Designing a minibinder against a Subtercola boreus antitoxin domain protein

The target is an antitoxin Xre/MbcA/ParS-like toxin-binding domain-containing protein from Subtercola boreus. Its sequence is: MLTLPVSDPAVMGQVGALLRRRRAVKEYAAALSRARDVVSPAAAAAAQARENLIRVVRDEFGLHTSTQVATLMGSRSPGRSLASGLRTAGRLLFIRRLNAYQYPGFQFDGSGRIRPVIAPLIRLAKERGWDVEDAGLWLLSGTRYLHGDRPVDHLDNPEVVLEAAGEAWAQKW

The site combines helical surfaces bearing alanine, leucine, tryptophan and charged residues with neighbouring loops.

The starting binder has 79 residues in three helices: SELRKEYEKLFDEYEEFLEENNGKYSSLQLKLMMFQNKLDEAEAIKDEKEKKKAEEKLAKILEGLKEEFEKIKEDAKAQ

Backbone model:
Amino acid sequence: MLTLPVSDPAVMGQVGALLRRRRAVKEYAAALSRARDVVSPAAAAAAQARENLIRVVRDEFGLHTSTQVATLMGSRSPGRSLASGLRTAGRLLFIRRLNAYQYPGFQFDGSGRIRPVIAPLIRLAKERGWDVEDAGLWLLSGTRYLHGDRPVDHLDNPEVVLEAAGEAWAQKW
Amino acid sequence: SELRKEYEKLFDEYEEFLEENNGKYSSLQLKLMMFQNKLDEAEAIKDEKEKKKAEEKLAKILEGLKEEFEKIKEDAKAQ
């Protein structure tokens, strides 16, 4: 007997449907794990929550390919090397997908420049043991250090965001 | 494992909190996702001494997550 519980929204109404799907995935995973110890309910729900955050990034801000980043930044001959060079130098946030990297649109200003907060944020994440991808997704989540606001909504104020990250990531992983 | 049971209890309690508070203060969710990944890695360690060391580190991290959740609950009451 399979039960698919309905849950109220978690963060703003737009996340509520995602959490309901997370709970349904958790219930399904519990049934599967009784047959074998491969997937726990919490693990399944966590994976779904991560995918939901990635969808929020894509839907609100866009996810750019390497060549799109080059075009956005004004390259006359847009290829993949500009974005990959910036990524490996710790200057771009990214989402790893199967065969490629995608780059959240929120990190670029209206002129195609990388926002000043991004490189320091990535450096802090690395110092505190956070994967860069997770640091980027954290920006979409309401934090107590901004009184429940999402850091992504404050990116034009680097000091505020970096202070909040410093508090939120105080425990080293 | 005892550590996994503690984590799953925290995860469930936090999930109920999010439902009751319309998802305000959702950033702990990401830390719990990170914890899950680290716990899976630790449980896969074959050397029992290294596994126990990794689990002891995670137990300290989990304590910090519990403390953050208590602060979040206090913040929600102050609203």
């Amino acid at each position: 007997m399979l039960t698919l519980p309905v849950s109220d929204p978690a963060v703003m109404g737009q996340v509520g449907a995602l959490l309901r799907r997370r709970r349904a995935v958790k219930e399904y995973a519990a049934a599967l794990s009784r047959a074998r110890d491969v997937v726990s309910p919490a693990a399944a729900a966590a994976a779904q929550a991560r995918e939901n955050l990635i969808r929020v990034v894509r839907d609100e801000f866009g996810l750019h390919t390497s060549t799109q980043v080059a075009t956005l930044m004004g390259s006359r001959s847009p290829g993949r090397s500009l974005a990959s060079g910036l990524r490996t130098a710790g200057r771009l946030l990214f989402i790893r997908r199967l065969n490629a990297y995608q780059y959240p649109g929120f990190q670029f200003d209206g002129s195609g420049r990388i926002r000043p907060v991004i490189a320091p944020l990535i450096r802090l994440a690395k110092e505190r043991g956070w994967d860069v991808e997770d640091a980027g997704l954290w920006l979409l989540s309401g934090t107590r250090y901004l009184h429940g606001d999402r850091p992504v909504d404050h990116l034009d104020n680097p000091e505020v965001v970096l202070e909040a990250a410093g508090e939120a990531w105080a425990q080293k992983w | 494992s005892e550590l996994r049971k503690e984590y799953e209890k925290l995860f469930d309690e936090y999930e109920e909190f999010l439902e009751e508070n319309n998802g305000k203060y959702s950033s702990l969710q990401l830390k719990l996702m990170m914890f899950q990944n680290k716990l899976d890695e630790a449980e896969a360690i074959k050397d029992e001494k290294e596994k126990k060391k990794a689990e002891e580190k995670l137990a300290k991290i989990l304590e910090g997550l519990k403390e953050e959740f208590e602060k979040i609950k206090e913040d929600a009451k102050a609203q």

Every structure and effect on binding described here is a computed estimate, presumably a sensible one, and none has been measured. Substitutions always refer to the binder, and the baseline is the best design so far.

Problem: Binder Y7 only grazes target A42, and N37 in the second helix has no lasting partner. What does Y7L/N37D do?

Solution: The design is predicted to bind more tightly and becomes the baseline. L7 makes no steady contact, while D37 forms a salt bridge with target R50. That pairing may outweigh both the nearby negative charge of target D134 and the loss of binder F11's packing on target A42 and A45.

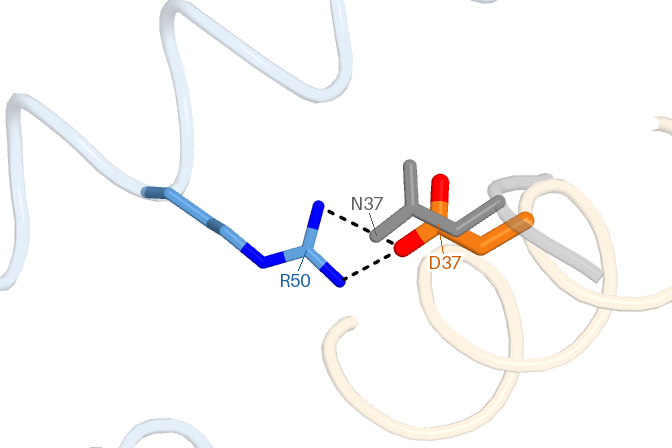
N37D is shown with target R50, with the old side chain gray, the new one orange and the target blue. Each close-up shows one of several predicted models, with close polar atoms joined by dashes; the description keeps to bonds found in a majority of the models.

Problem: Binder K38 rests against target W173, and I72 in the third helix against target R144. How does K38L/I72M fare?

Solution: Predicted affinity is far lower. L38 still meets W173, but M72 hardly reaches R144. The binder shifts and loses its bridge from D37 to target R50, which may account for part of the drop.

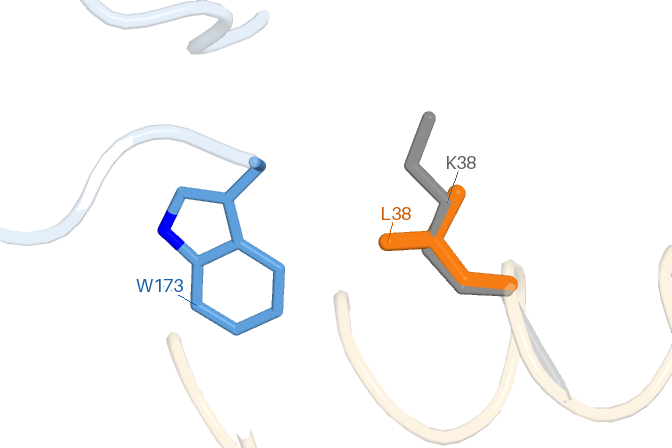
K38L is shown beside target W173, with the old binder laid onto the new pose.

Problem: What if the same contacts with target W173 and R144 are given to aromatic residues, as in K38Y/I72W?

Solution: This design is predicted to bind far worse. It has no reliable placement on the target, so contacts cannot explain the result. The rings may simply be too bulky.

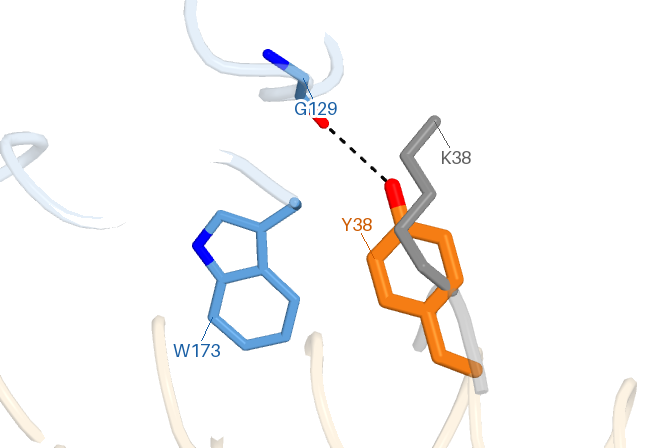
K38Y is shown with target G129 and W173.

Problem: Binder K24, in a loop, lies against target G148, and F35 against target W173. What follows from K24L/F35M?

Solution: Predicted affinity is about the same, and the baseline stays. L24 lets go of G148, and M35 keeps the contact with W173, although binder L65 loses it. The lost contacts seem to matter little here.

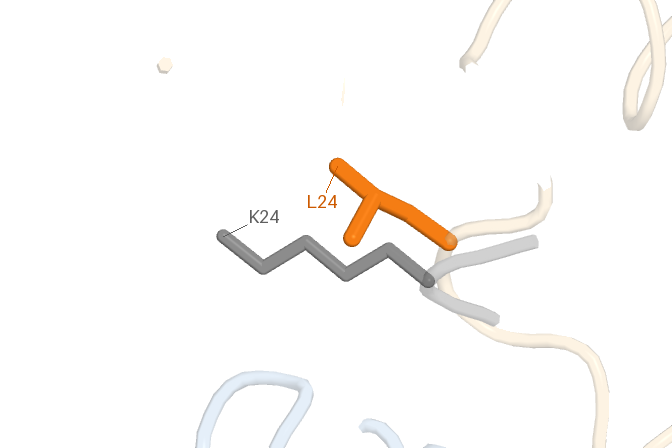
K24L is shown with no target residue close enough to draw.

Problem: Binder S27 sits against target S141 and T143 and hydrogen bonds to the G142 backbone, while binder K60 brushes target Q171. What does S27Q/K60Q change?

Solution: The design is predicted to bind more weakly. Q27 keeps the backbone-to-backbone bond and the T143 contact, but loses S141 and the side-chain bond to G142. Q60 still brushes Q171. Glutamine is probably too long to follow this target loop as serine does.

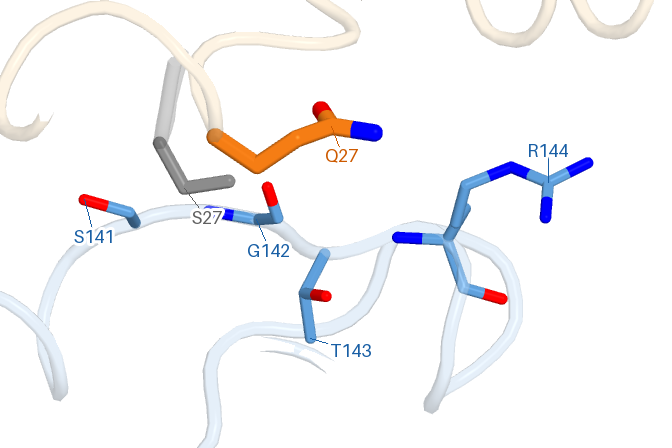
S27Q is shown with target S141, G142, T143 and R144.

Problem: Binder L30 nestles against target D134, L137 and W138. Its neighbour K31 touches target W130 and hydrogen bonds to the A168 backbone. What happens with L30R/K31M?

Solution: The modelled interface deteriorates sharply. R30 forms a salt bridge with D134 but leaves L137 and W138, while M31 moves to target Q171 and W173 as the binder shifts. A charge probably fits poorly in this largely nonpolar hollow, and methionine cannot replace lysine's hydrogen bond.

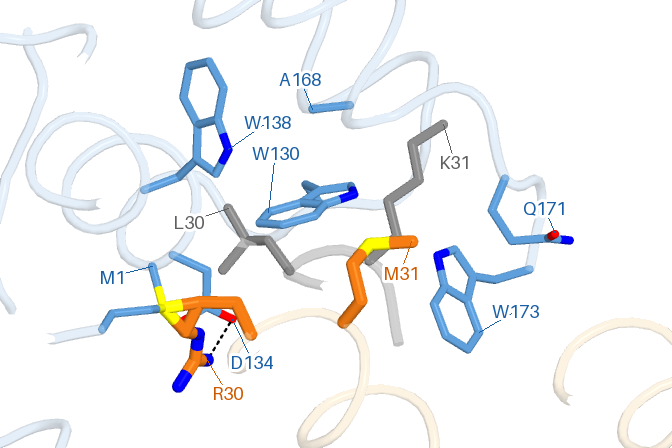
L30R/K31M is shown with target residues including W130, D134, W138, A168 and W173.

Problem: Binder K71 and I72 both lean on target R144. How does K71V/I72V compare?

Solution: Predicted affinity is much lower. V71 still contacts R144, but V72 scarcely does. Valine's shorter reach and weak preference for helices may both contribute, though the contacts alone do not explain so large a drop.

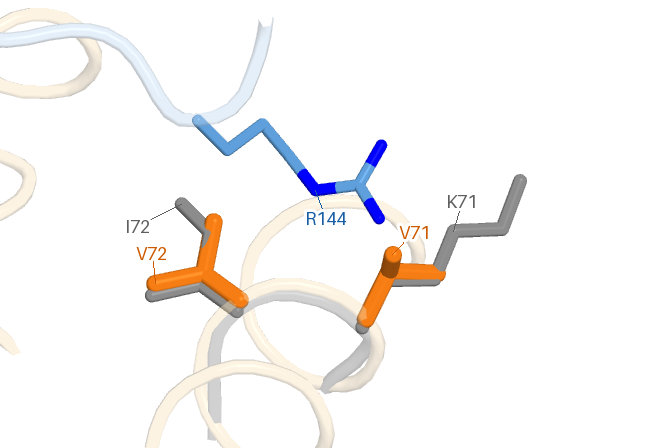
K71V/I72V is shown beside target R144.

Problem: Binder L30 occupies the hollow by target L137 and W138, and K60 skims target Q171. What comes of L30Y/K60M?

Solution: The design is predicted to bind far more weakly. Y30 touches target L53, W130, L137 and W138, while M60 has no steady partner. The binder loses its D37 bridge to target R50 and its L65 contact with target W173, so the larger ring may disturb the surrounding fit.

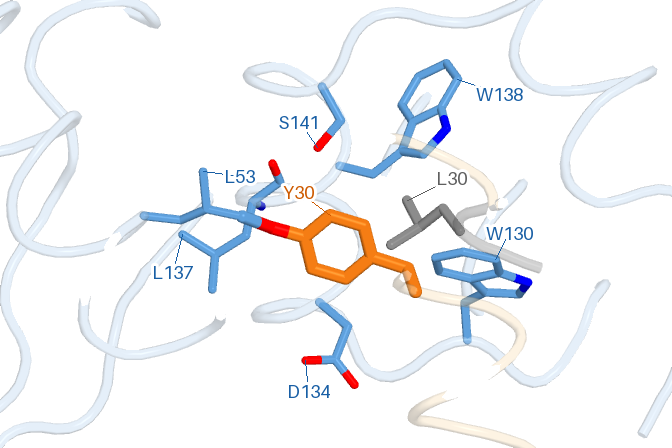
L30Y is shown among target L53, W130, D134, L137, W138 and S141.

Problem: Binder K24 touches target G148, and S27 hydrogen bonds to target G142. What is the effect of K24H/S27L?

Solution: It is predicted to bind much worse, and no dependable arrangement of the complex emerges. Leucine cannot make serine's side-chain hydrogen bond, which is a possible cause, but there are no contacts to check this against.

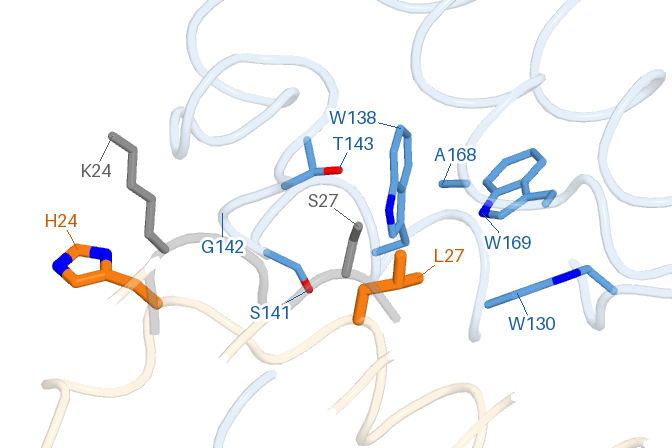
K24H/S27L is shown with target residues including W138, S141, G142 and T143.

Problem: Binder S27 lies along target S141 to T143, and L30, a helical turn away, meets target D134, L137 and W138. What does S27D/L30V do?

Solution: The modelled interface improves greatly, and this becomes the baseline. D27 hydrogen bonds to target W138 and T143 while keeping the backbone bond to G142. V30 settles against target W130 and W138. In the binder's first helix, R4, L7 and E8 gain contacts with target S40, A42 and P41, respectively. A short hydrogen bond acceptor and a compact nonpolar residue may together seat the binder more closely, though their shares cannot be separated.

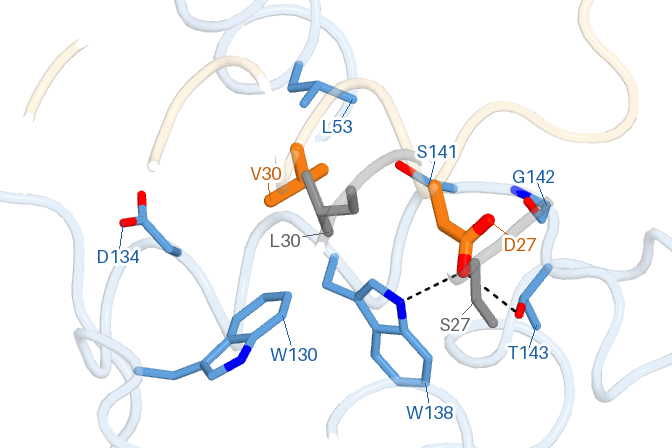
S27D/L30V is shown with target residues including W130, W138, G142 and T143.

Problem: Binder E16 has no steady partner, whereas D27 hydrogen bonds to target W138 and T143. How does E16A/D27E fare?

Solution: Predicted affinity is lower. A16 remains free of the target. E27 keeps its bonds to target G142 and T143 and reaches the R144 backbone, but gives up W138, and binder K71 loses R144. The extra methylene probably carries the carboxylate past its best position.

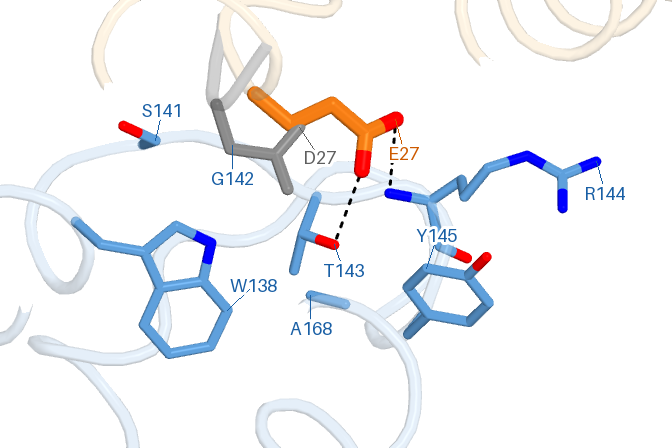
D27E is shown with target residues including W138, G142, T143 and R144.

Problem: Neither E16 nor E19, in the binder's first helix, consistently touches the target in this baseline. What happens when E16K/E19K reverses their charges?

Solution: Predicted binding is essentially unchanged, so the baseline is kept. Neither lysine finds a lasting partner, suggesting that these positions lie outside the working interface.

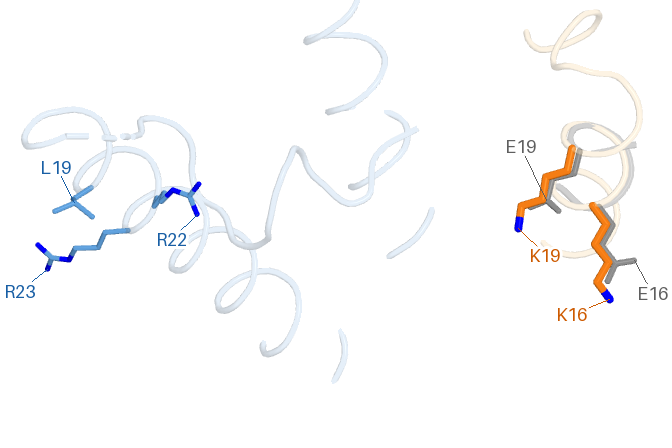
E16K/E19K is shown with target L19, R22 and R23.

Problem: Binder K24 rests on target G148, and D27 bonds to target W138, G142 and T143. What does K24Y/D27G bring?

Solution: The design is predicted to bind worse. Y24 keeps G148 and adds a hydrogen bond to the backbone of target H147, but G27 retains only the backbone bond to G142. Binder R4 also loses target S40. The new bond apparently cannot make up for removing aspartate's side chain.

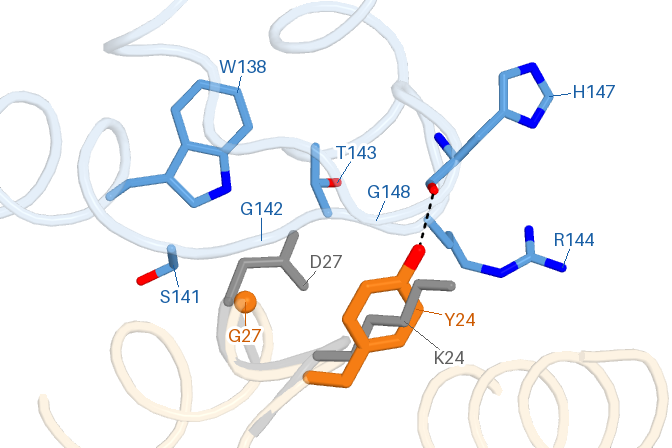
K24Y/D27G is shown with target residues including W138, G142, T143, H147 and G148.

Problem: Binder S26 hydrogen bonds to target G142, and M33 lies across target A46, A49, R50 and L53. What results from S26E/M33E?

Solution: The modelled interface deteriorates badly. E26 touches target S141 and keeps the backbone bond to G142, but loses the side-chain one. E33 only skims A46 and A49, and first-helix contacts with target S40 to A42 are lost. Placing a charge on a mostly nonpolar patch is probably costly, as may be losing serine's hydroxyl.

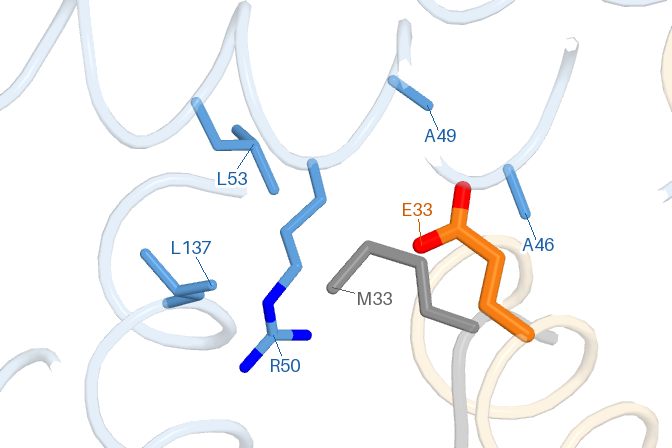
M33E is shown with target A46, A49, R50, L53 and L137.

Problem: Binder E16 makes no lasting contact, and L65 in the third helix presses on target W173. How does E16D/L65V compare?

Solution: It is predicted to bind about as well, and the baseline stands. D16 forms a salt bridge with target R23, while V65 only grazes target Q171 and W173. The gain and loss may cancel, or both may be minor.

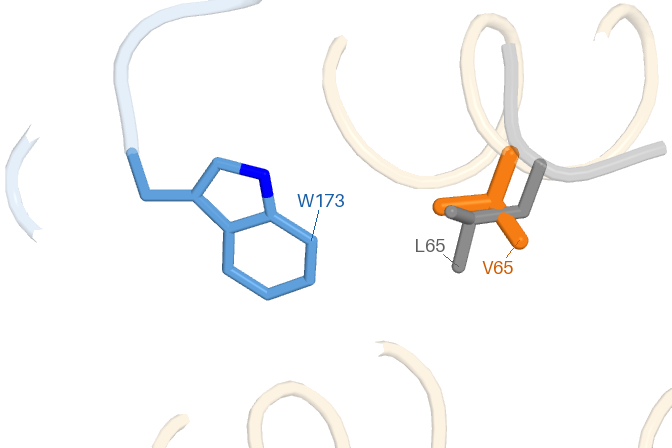
L65V is shown beside target W173.

Problem: Binder L7 touches target A42, and F35 lies against target W173. What does L7I/F35M do?

Solution: The design is predicted to bind more weakly. M35 keeps W173, but I7 leaves A42, and binder R4 and E8 lose contacts with target S40 to A42. Since F35M appeared earlier in a neutral pair, isoleucine's branching near the backbone is the likelier cause, though it is not tested alone.

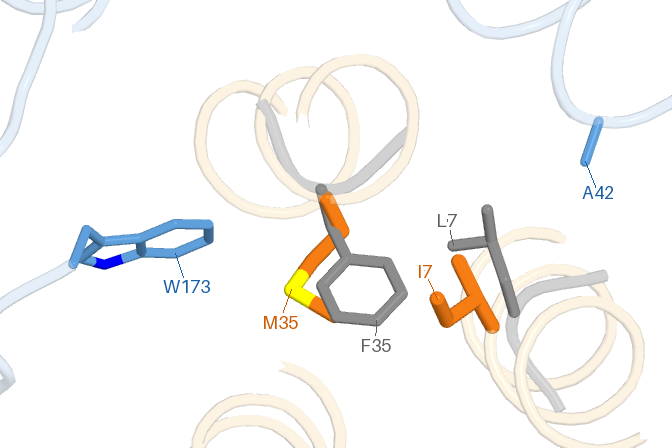
L7I/F35M is shown with target A42 and W173.

Problem: Binder M33 covers target A46, A49, R50 and L53, and K38 meets target W173. What follows from M33D/K38L?

Solution: Predicted affinity is far lower. L38 keeps W173, but D33 reaches only A46. The binder's first helix gains salt bridges to target R22 and R23 while losing contacts with S40 to A42. As with glutamate, an acid at position 33 probably cannot replace methionine's broad nonpolar packing, although K38L may also contribute.

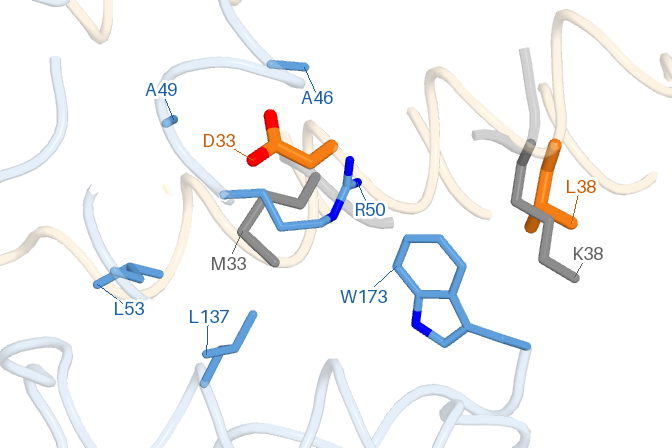
M33D/K38L is shown with target A46, A49, R50, L53, L137 and W173.

The best design overall carries Y7L/S27D/L30V/N37D. It has a confidently modelled interface and is predicted to bind far more tightly than the starting binder. Its sequence is: SELRKELEKLFDEYEEFLEENNGKYSDLQVKLMMFQDKLDEAEAIKDEKEKKKAEEKLAKILEGLKEEFEKIKEDAKAQ

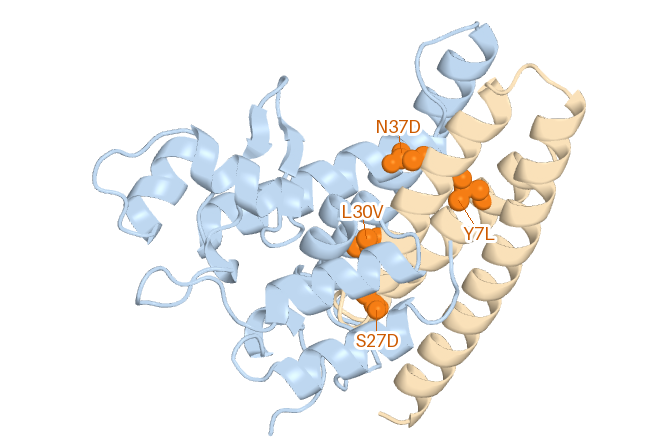
The final complex is shown with the target pale blue, the binder pale orange and the side chains that differ from the start as orange spheres.

The predictions favor a binder whose second helix carries the interface. They favor short polar residues at its start, with S26 bonding to target G142 and D27 to target W138 and T143. Further along, they favor a compact nonpolar V30 against target W130 and W138, a long nonpolar M33 across the target's alanine-rich helix, and an acidic D37 opposite target R50. Binder M34, F35 and K38 gather around target W173. At the flanks, binder L7 meets target A42, and binder K71 and D75 meet target R144.

Because the substitutions come in pairs, preferences at single positions remain inferences. The predictions disfavor designs with longer side chains or glycine at binder position 27, arginine or tyrosine at 30, or an acid at 33, as well as every tested design that replaces K38 or I72. They tolerate charge changes at 16 and 19, and give little reward for new peripheral contacts when the central packing and hydrogen bonds are lost.